Q: The target is long-chain fatty acid--CoA ligase from Streptomyces globisporus.

Target sequence: MLDADGWLRTGDLGHLDEDGYLFITGRCKDLIITSGGKNLTPSLTEFALQQSRFVSRAVMVGDRQPHPVALITLDTDELRGWAEREGVTLGPHPAREKRVRELVQEAVDTANAQLSRPARIRAFALLDEDFDVAGGLLTPSLKVRRPAVLTRYAPEIEALYGPG

Starting binder: SRELAIEIGIAILIEEINKSNDPAEQLEKVIQVVELFKASKDDDLQELANVHALAVKVVLGTKDKKKAEKKLQILIDNVGNVFALYLDKKYN

Predicted structure:
Amino acid sequence: MLDADGWLRTGDLGHLDEDGYLFITGRCKDLIITSGGKNLTPSLTEFALQQSRFVSRAVMVGDRQPHPVALITLDTDELRGWAEREGVTLGPHPAREKRVRELVQEAVDTANAQLSRPARIRAFALLDEDFDVAGGLLTPSLKVRRPAVLTRYAPEIEALYGPG
Amino acid sequence: SRELAIEIGIAILIEEINKSNDPAEQLEKVIQVVELFKASKDDDLQELANVHALAVKVVLGTKDKKKAEKKLQILIDNVGNVFALYLDKKYN
Repeated sequence: MLDADGWLRTGDLGHLDEDGYLFITGRCKDLIITSGGKNLTPSLTEFALQQSRFVSRAVMVGDRQPHPVALITLDTDELRGWAEREGVTLGPHPAREKRVRELVQEAVDTANAQLSRPARIRAFALLDEDFDVAGGLLTPSLKVRRPAVLTRYAPEIEALYGPG
Repeated sequence: SRELAIEIGIAILIEEINKSNDPAEQLEKVIQVVELFKASKDDDLQELANVHALAVKVVLGTKDKKKAEKKLQILIDNVGNVFALYLDKKYN
């Protein structure tokens, strides 16, 4: 797929010129470096978790920690549909309900099965509210502001690793 | 080399996907990308294969056509992004 100048255009992947040289222009994404020195790419794990219809957003956490954990927000529309089909009444705080936690545990197990062992999520916290722009957790283009999320949910993250 | 040929093939398929306006063609080519990920000896590409094969199954299992097409577009965007990160890590 060469353009008029013989360049292969792949967006951020790179391009080939008419002489066959590959130019790599890949984007840098946030990285997590565990205490064991493993470099993890959060976007892949987060995408795997978000394949569940019950997950709205997933944020992988684990920088300088022995293993990764996740903060997970819920897709309340999908949960409502599920609850109707199952004859379940959801309370005002679905993230705190055992049945909902079980659904998300299944999503985590499914995602982990696709991931290498260092990238597997060992624990997760369900958050009461989804991220939004007004709360300062999403950019105007609806991308997760990782530093803001990590700061806002530091107590939940700390609890996932247990008392120090 | 064989691994370079695989990487070039993936890049070509991703470009074809991005130029296509036909979801059926896009899905067919994404499946081919996953198969090329699987063909590599590289453990990172194998992981990309596993995750995106899961996403393909989700698209195929989504009965609402508009929802399936939305999931497909998210899948396509992620494939491109993580493959770019793979190339950057390997060659930079």

A: The structures and binding effects here are predictions, not measurements, and may be mistaken.

Q: With the starting binder as the reference, does Val51Gln weaken or strengthen predicted binding?

A: It weakens predicted binding greatly. Val51, in binder helix 3, nestles among the target's Leu44, Phe47, Ala48 and Gln114, whereas glutamine only grazes Phe47. The binder shifts, and its Glu47 loses contact with target Leu44, Leu115 and the Ser116 backbone. New salt bridges elsewhere do not compensate. A polar amide probably suits this greasy patch poorly.

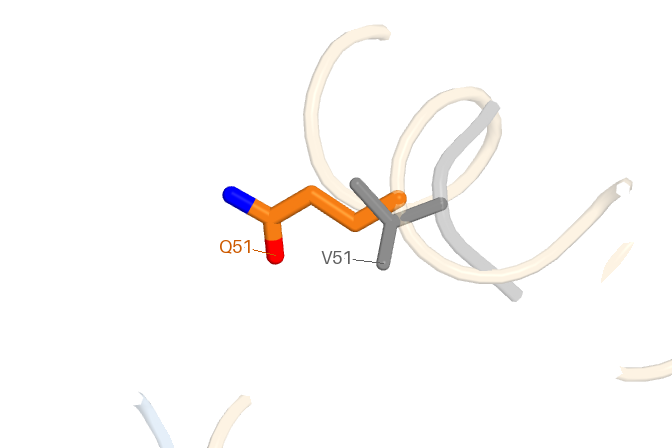
Val51Gln is shown with the old binder laid onto the new pose, the old side chain gray and the new one orange; target residues, blue in other close-ups, are too distant to draw. These views use one predicted model apiece and draw its polar contacts as dashes; a bond that most other predictions lack is treated as absent in the text.

Q: Is modelled binding impaired by Asn50Tyr?

A: Yes, it is predicted to be badly impaired. Asn50, also in helix 3, rests against the target's Gln114. With tyrosine, the binder cannot be placed reliably, perhaps because the large ring lacks room.

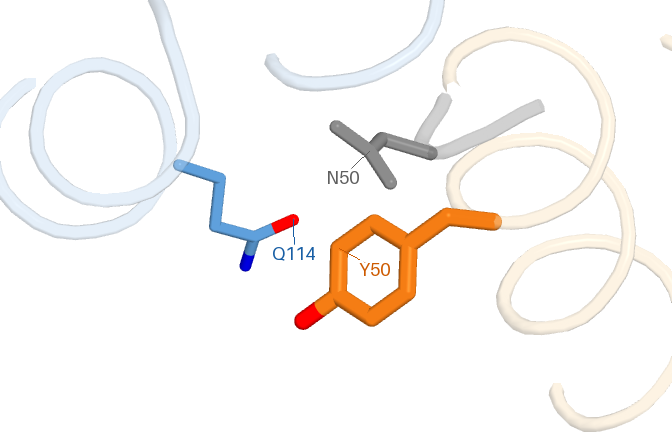
Asn50Tyr is shown with target Gln114.

Q: Would Asn78Ile likely compromise the binder's hold on the target?

A: Yes, the expected hold is far weaker. Asn78, in binder helix 4, lies against the target's Phe47, and the isoleucine variant has no dependable binding position. A hydrophobic residue looks reasonable beside an aromatic ring, but its branched shape or the loss of the amide may count against it.

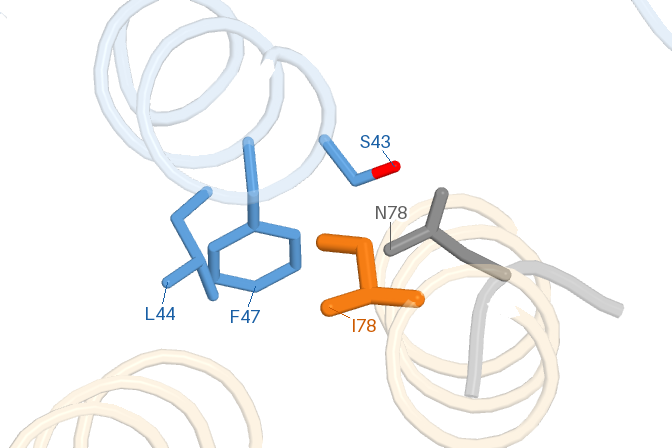
Asn78Ile is shown with target Ser43, Leu44 and Phe47.

Q: Does Leu48Thr weaken or strengthen binding in the model?

A: Modelled binding weakens sharply. Leu48 in helix 3 makes a hydrophobic contact with the target's Leu44, and with threonine the arrangement of the complex becomes uncertain. A shorter, more polar side chain probably cannot cover that leucine as well.

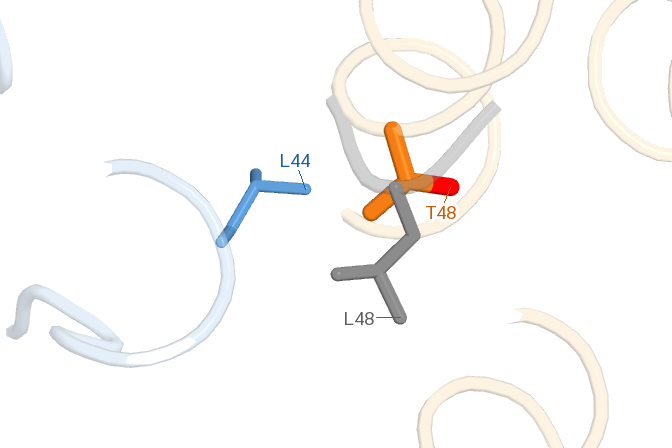
Leu48Thr is shown with target Leu44.

Q: Is predicted binding impaired by Asn78Phe?

A: Yes, the predicted loss is severe. Phenylalanine could in principle stack with target Phe47, which the asparagine touches, but no trustworthy complex emerges. Since isoleucine also fares badly, this position seems to need something small or polar.

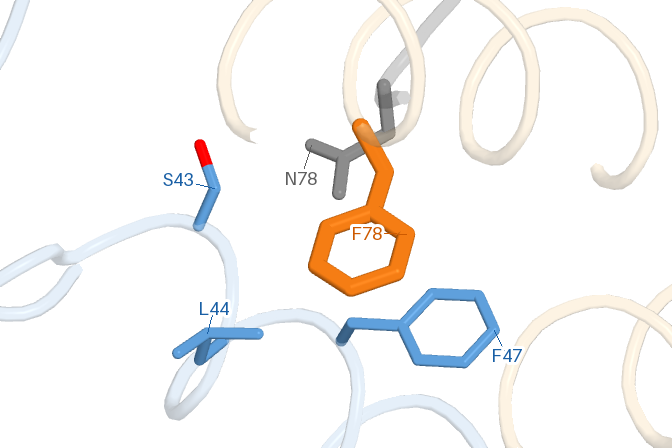
Asn78Phe is shown with target Ser43, Leu44 and Phe47.

Q: Would Lys67His be expected to compromise the hold?

A: Yes, the computed hold loosens greatly. Lys67 in helix 4 forms a salt bridge with the target's Glu78, while the histidine variant has no clear placement. Histidine is shorter and mostly uncharged at neutral pH, so it probably cannot maintain that pairing.

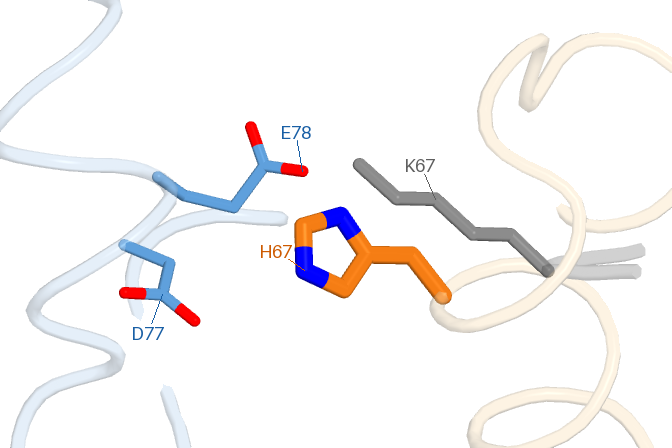
Lys67His is shown with target Asp77 and Glu78.

Q: Does Ile8Leu weaken or strengthen computed binding?

A: It strengthens computed binding, and this variant becomes the reference. Neither residue at this helix 1 position touches the target consistently. Meanwhile the binder's Glu15 loses its contacts with target Arg9 and Thr10, including a backbone hydrogen bond. The contacts do not explain the gain, though leucine's greater preference for helices might help the binder's own fold.

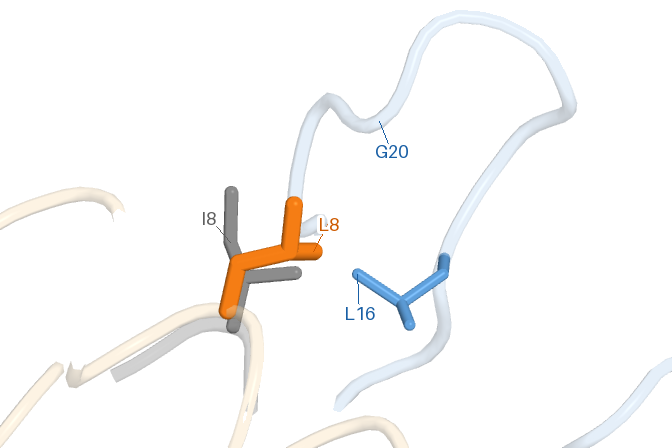
Ile8Leu is shown with target Leu16 and Gly20.

Q: Is binding predicted to suffer from Val58Tyr?

A: Yes, it is predicted to be impaired. Val58 in helix 3 only brushes the target's Gln51. Tyrosine makes fuller contact with it, but the binder moves, and its Leu54 comes away from target Gln51 and Thr110. The ring appears to gain its contact at a neighbour's expense.

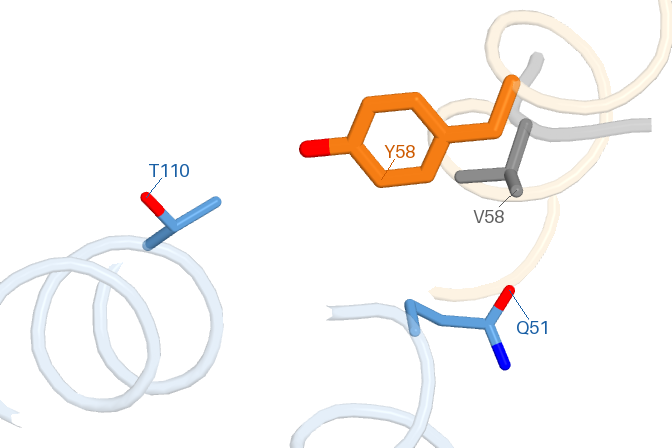
Val58Tyr is shown with target Gln51 and Thr110.

Q: Would Leu75Ile likely compromise the binder's grip?

A: Yes, the modelled grip is much weaker. Both side chains at this helix 4 position sit against the target's Phe47, so the contacts leave the loss unexplained. Isoleucine branches closer to the backbone, which may disturb the helix or the precise fit.

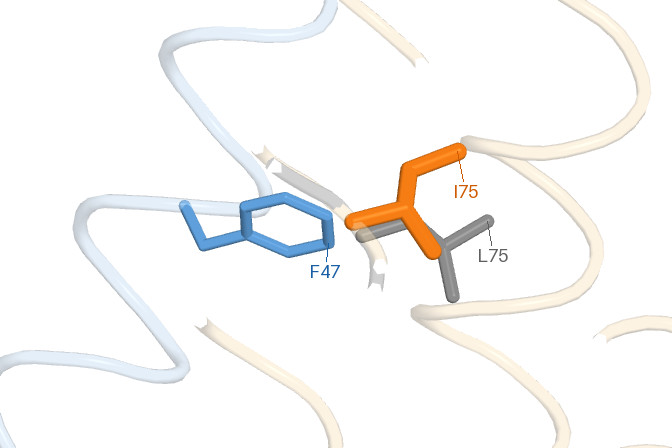
Leu75Ile is shown with target Phe47.

Q: Does Lys89Leu weaken or strengthen predicted binding to the target?

A: Predicted binding strengthens, so this mutation joins Ile8Leu in the reference. Lys89, near the end of helix 4, has no lasting target contact, whereas leucine meets the target's Leu31. The binder shifts, bringing its Leu85 against target Thr41 and its Asp88 into a salt bridge with target Lys29. The added hydrophobic contact plausibly anchors this end of the helix.

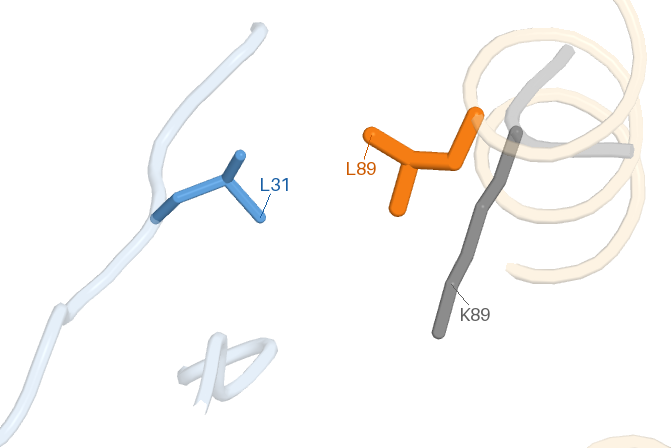
Lys89Leu is shown with target Leu31.

Q: Is computed binding impaired by Asn50Gln?

A: Yes, computed binding falls steeply. Glutamine keeps the amide and adds just one methylene, yet the contact with target Gln114 gives way to an uncertain complex. Together with the tyrosine step, this suggests that position 50 has little room for a longer side chain.

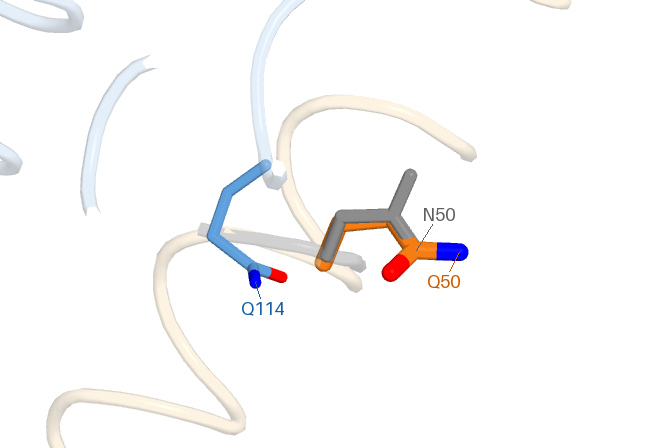
Asn50Gln is shown with target Gln114.

Q: Would Glu47Trp be likely to compromise the hold?

A: Yes, the predicted hold is far poorer. Glu47 in helix 3 leans on the target's Leu44 and Leu115 and hydrogen-bonds to both the backbone and side chain of its Ser116. The tryptophan variant cannot be positioned with confidence. Its bulky ring has no oxygens to accept those bonds, which probably matters here.

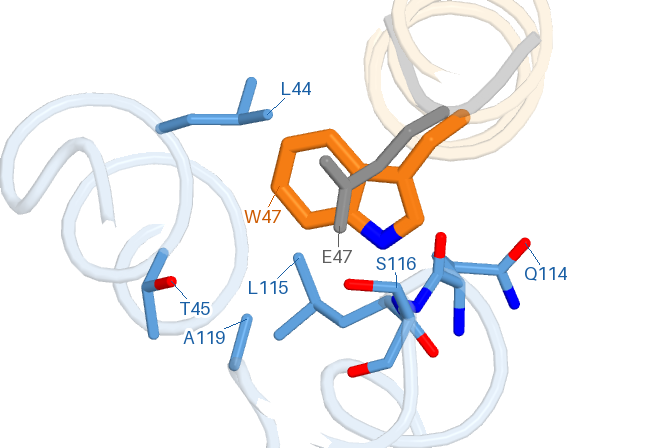
Glu47Trp is laid onto the earlier design's pose, with target Leu44, Thr45, Gln114, Leu115, Ser116 and Ala119.

Q: Does His52Val weaken or strengthen modelled binding?

A: It weakens modelled binding by a wide margin. His52 in helix 3 contacts the target's Phe47, and with valine it is unclear where the binder sits. Valine may be too short to replace the contact that the histidine ring provides.

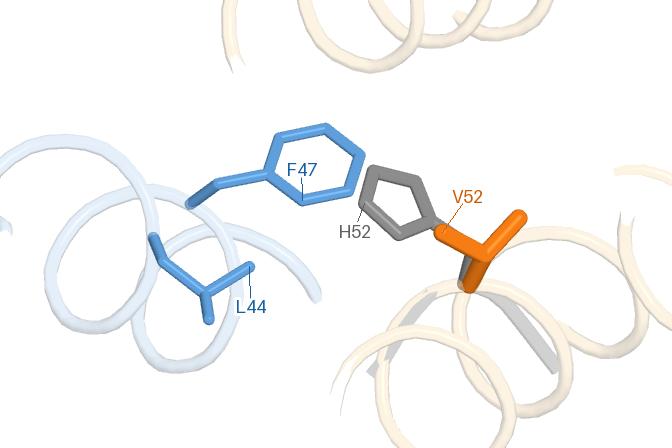
His52Val is laid onto the earlier design's pose, with target Leu44 and Phe47.

Q: Is binding expected to be impaired by Ala84Glu?

A: No, predicted binding is preserved at about the same level. In the reference, Ala84 in helix 4 just skims the target's Thr25. Glutamate reaches target Arg27 and forms a salt bridge with it, as does the binder's Asp88. The cost of taking charged groups out of water may offset their attraction. The reference keeps alanine.

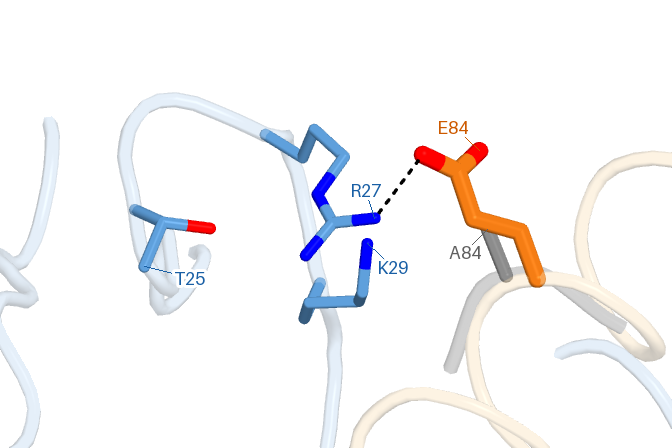
Ala84Glu is shown with target Thr25, Arg27 and Lys29.

Q: Would Asn81Glu likely compromise the binder's hold?

A: That is unlikely; the hold is predicted to tighten, and the mutation enters the reference. Asn81 in helix 4 touches and hydrogen-bonds to the target's Arg27. Glutamate gives this up and lies near target Asp30, a like charge, while binder Asp88 loses its bridge to target Lys29. However, the binder shifts, and its Asn78 gains a hydrogen bond to the backbone of target Ser43. That bond may help, but the contacts of Glu81 itself do not explain the improvement.

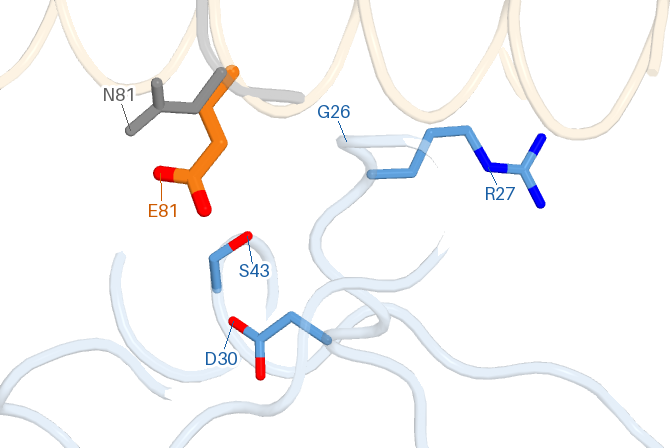
Asn81Glu is shown with target Gly26, Arg27, Asp30 and Ser43.

Q: Does Val82Ser weaken or strengthen predicted binding?

A: Predicted binding weakens drastically. Val82 in helix 4 presses against the target's Leu44, and the serine variant yields no reliable complex. As with Leu48Thr, a smaller polar residue probably leaves that leucine poorly covered.

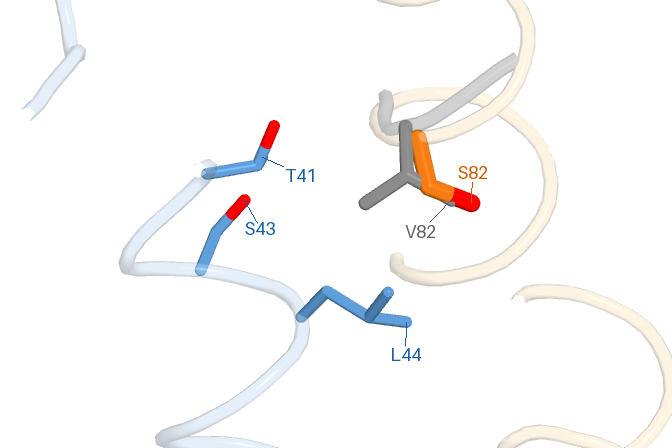
Val82Ser is laid onto the earlier design's pose, with target Thr41, Ser43 and Leu44.

Q: Which design comes out best overall?

A: The one carrying Ile8Leu, Asn81Glu and Lys89Leu, which is predicted to bind far better than the start, with a confidently modelled interface.

Its sequence: SRELAIELGIAILIEEINKSNDPAEQLEKVIQVVELFKASKDDDLQELANVHALAVKVVLGTKDKKKAEKKLQILIDNVGEVFALYLDLKYN

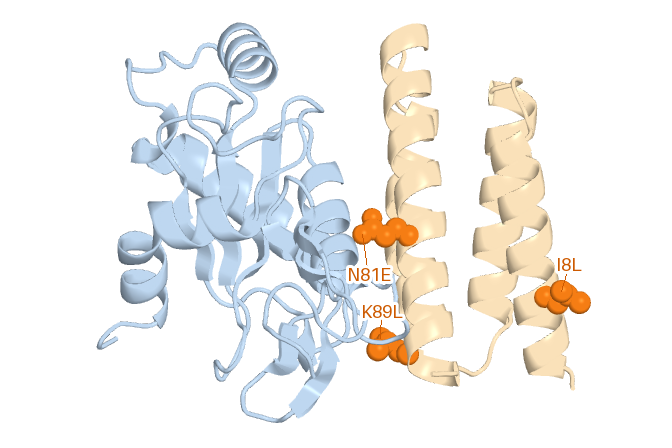
The whole final complex is shown with the target pale blue, the binder pale orange and the side chains that differ from the start as orange spheres.

Q: What does this target want from a binder?

A: The predictions favor a close fit of binder helices 3 and 4 around the target's Leu44 and Phe47. The binder's hydrophobic Leu48, Val51 and Val82 cover Leu44, while its Val51, His52, Ala55, Ile74, Leu75 and Asn78 surround Phe47. Shape appears to matter alongside greasiness, since histidine is preferred to valine at 52, leucine to isoleucine at 75, and asparagine to either hydrophobic replacement at 78.

Around that core, they favor specific polar partners on the binder: Glu47 to hydrogen-bond with target Ser116, a short Asn50 beside target Gln114, and a positive Lys67 for target Glu78. Binder Leu54 lies across target Gln51, Thr110 and Gln114, and Leu89 extends the interface to target Leu31. Leucine at binder position 8 and glutamate at 81 are also favored, for less clear reasons.

The predictions argue against polar replacements at binder positions 48, 51 and 82, and against large rings at 47, 50, 58 and 78. An extra contact or salt bridge does not by itself ensure better predicted binding, so each mutation is best judged by what happens across the whole interface.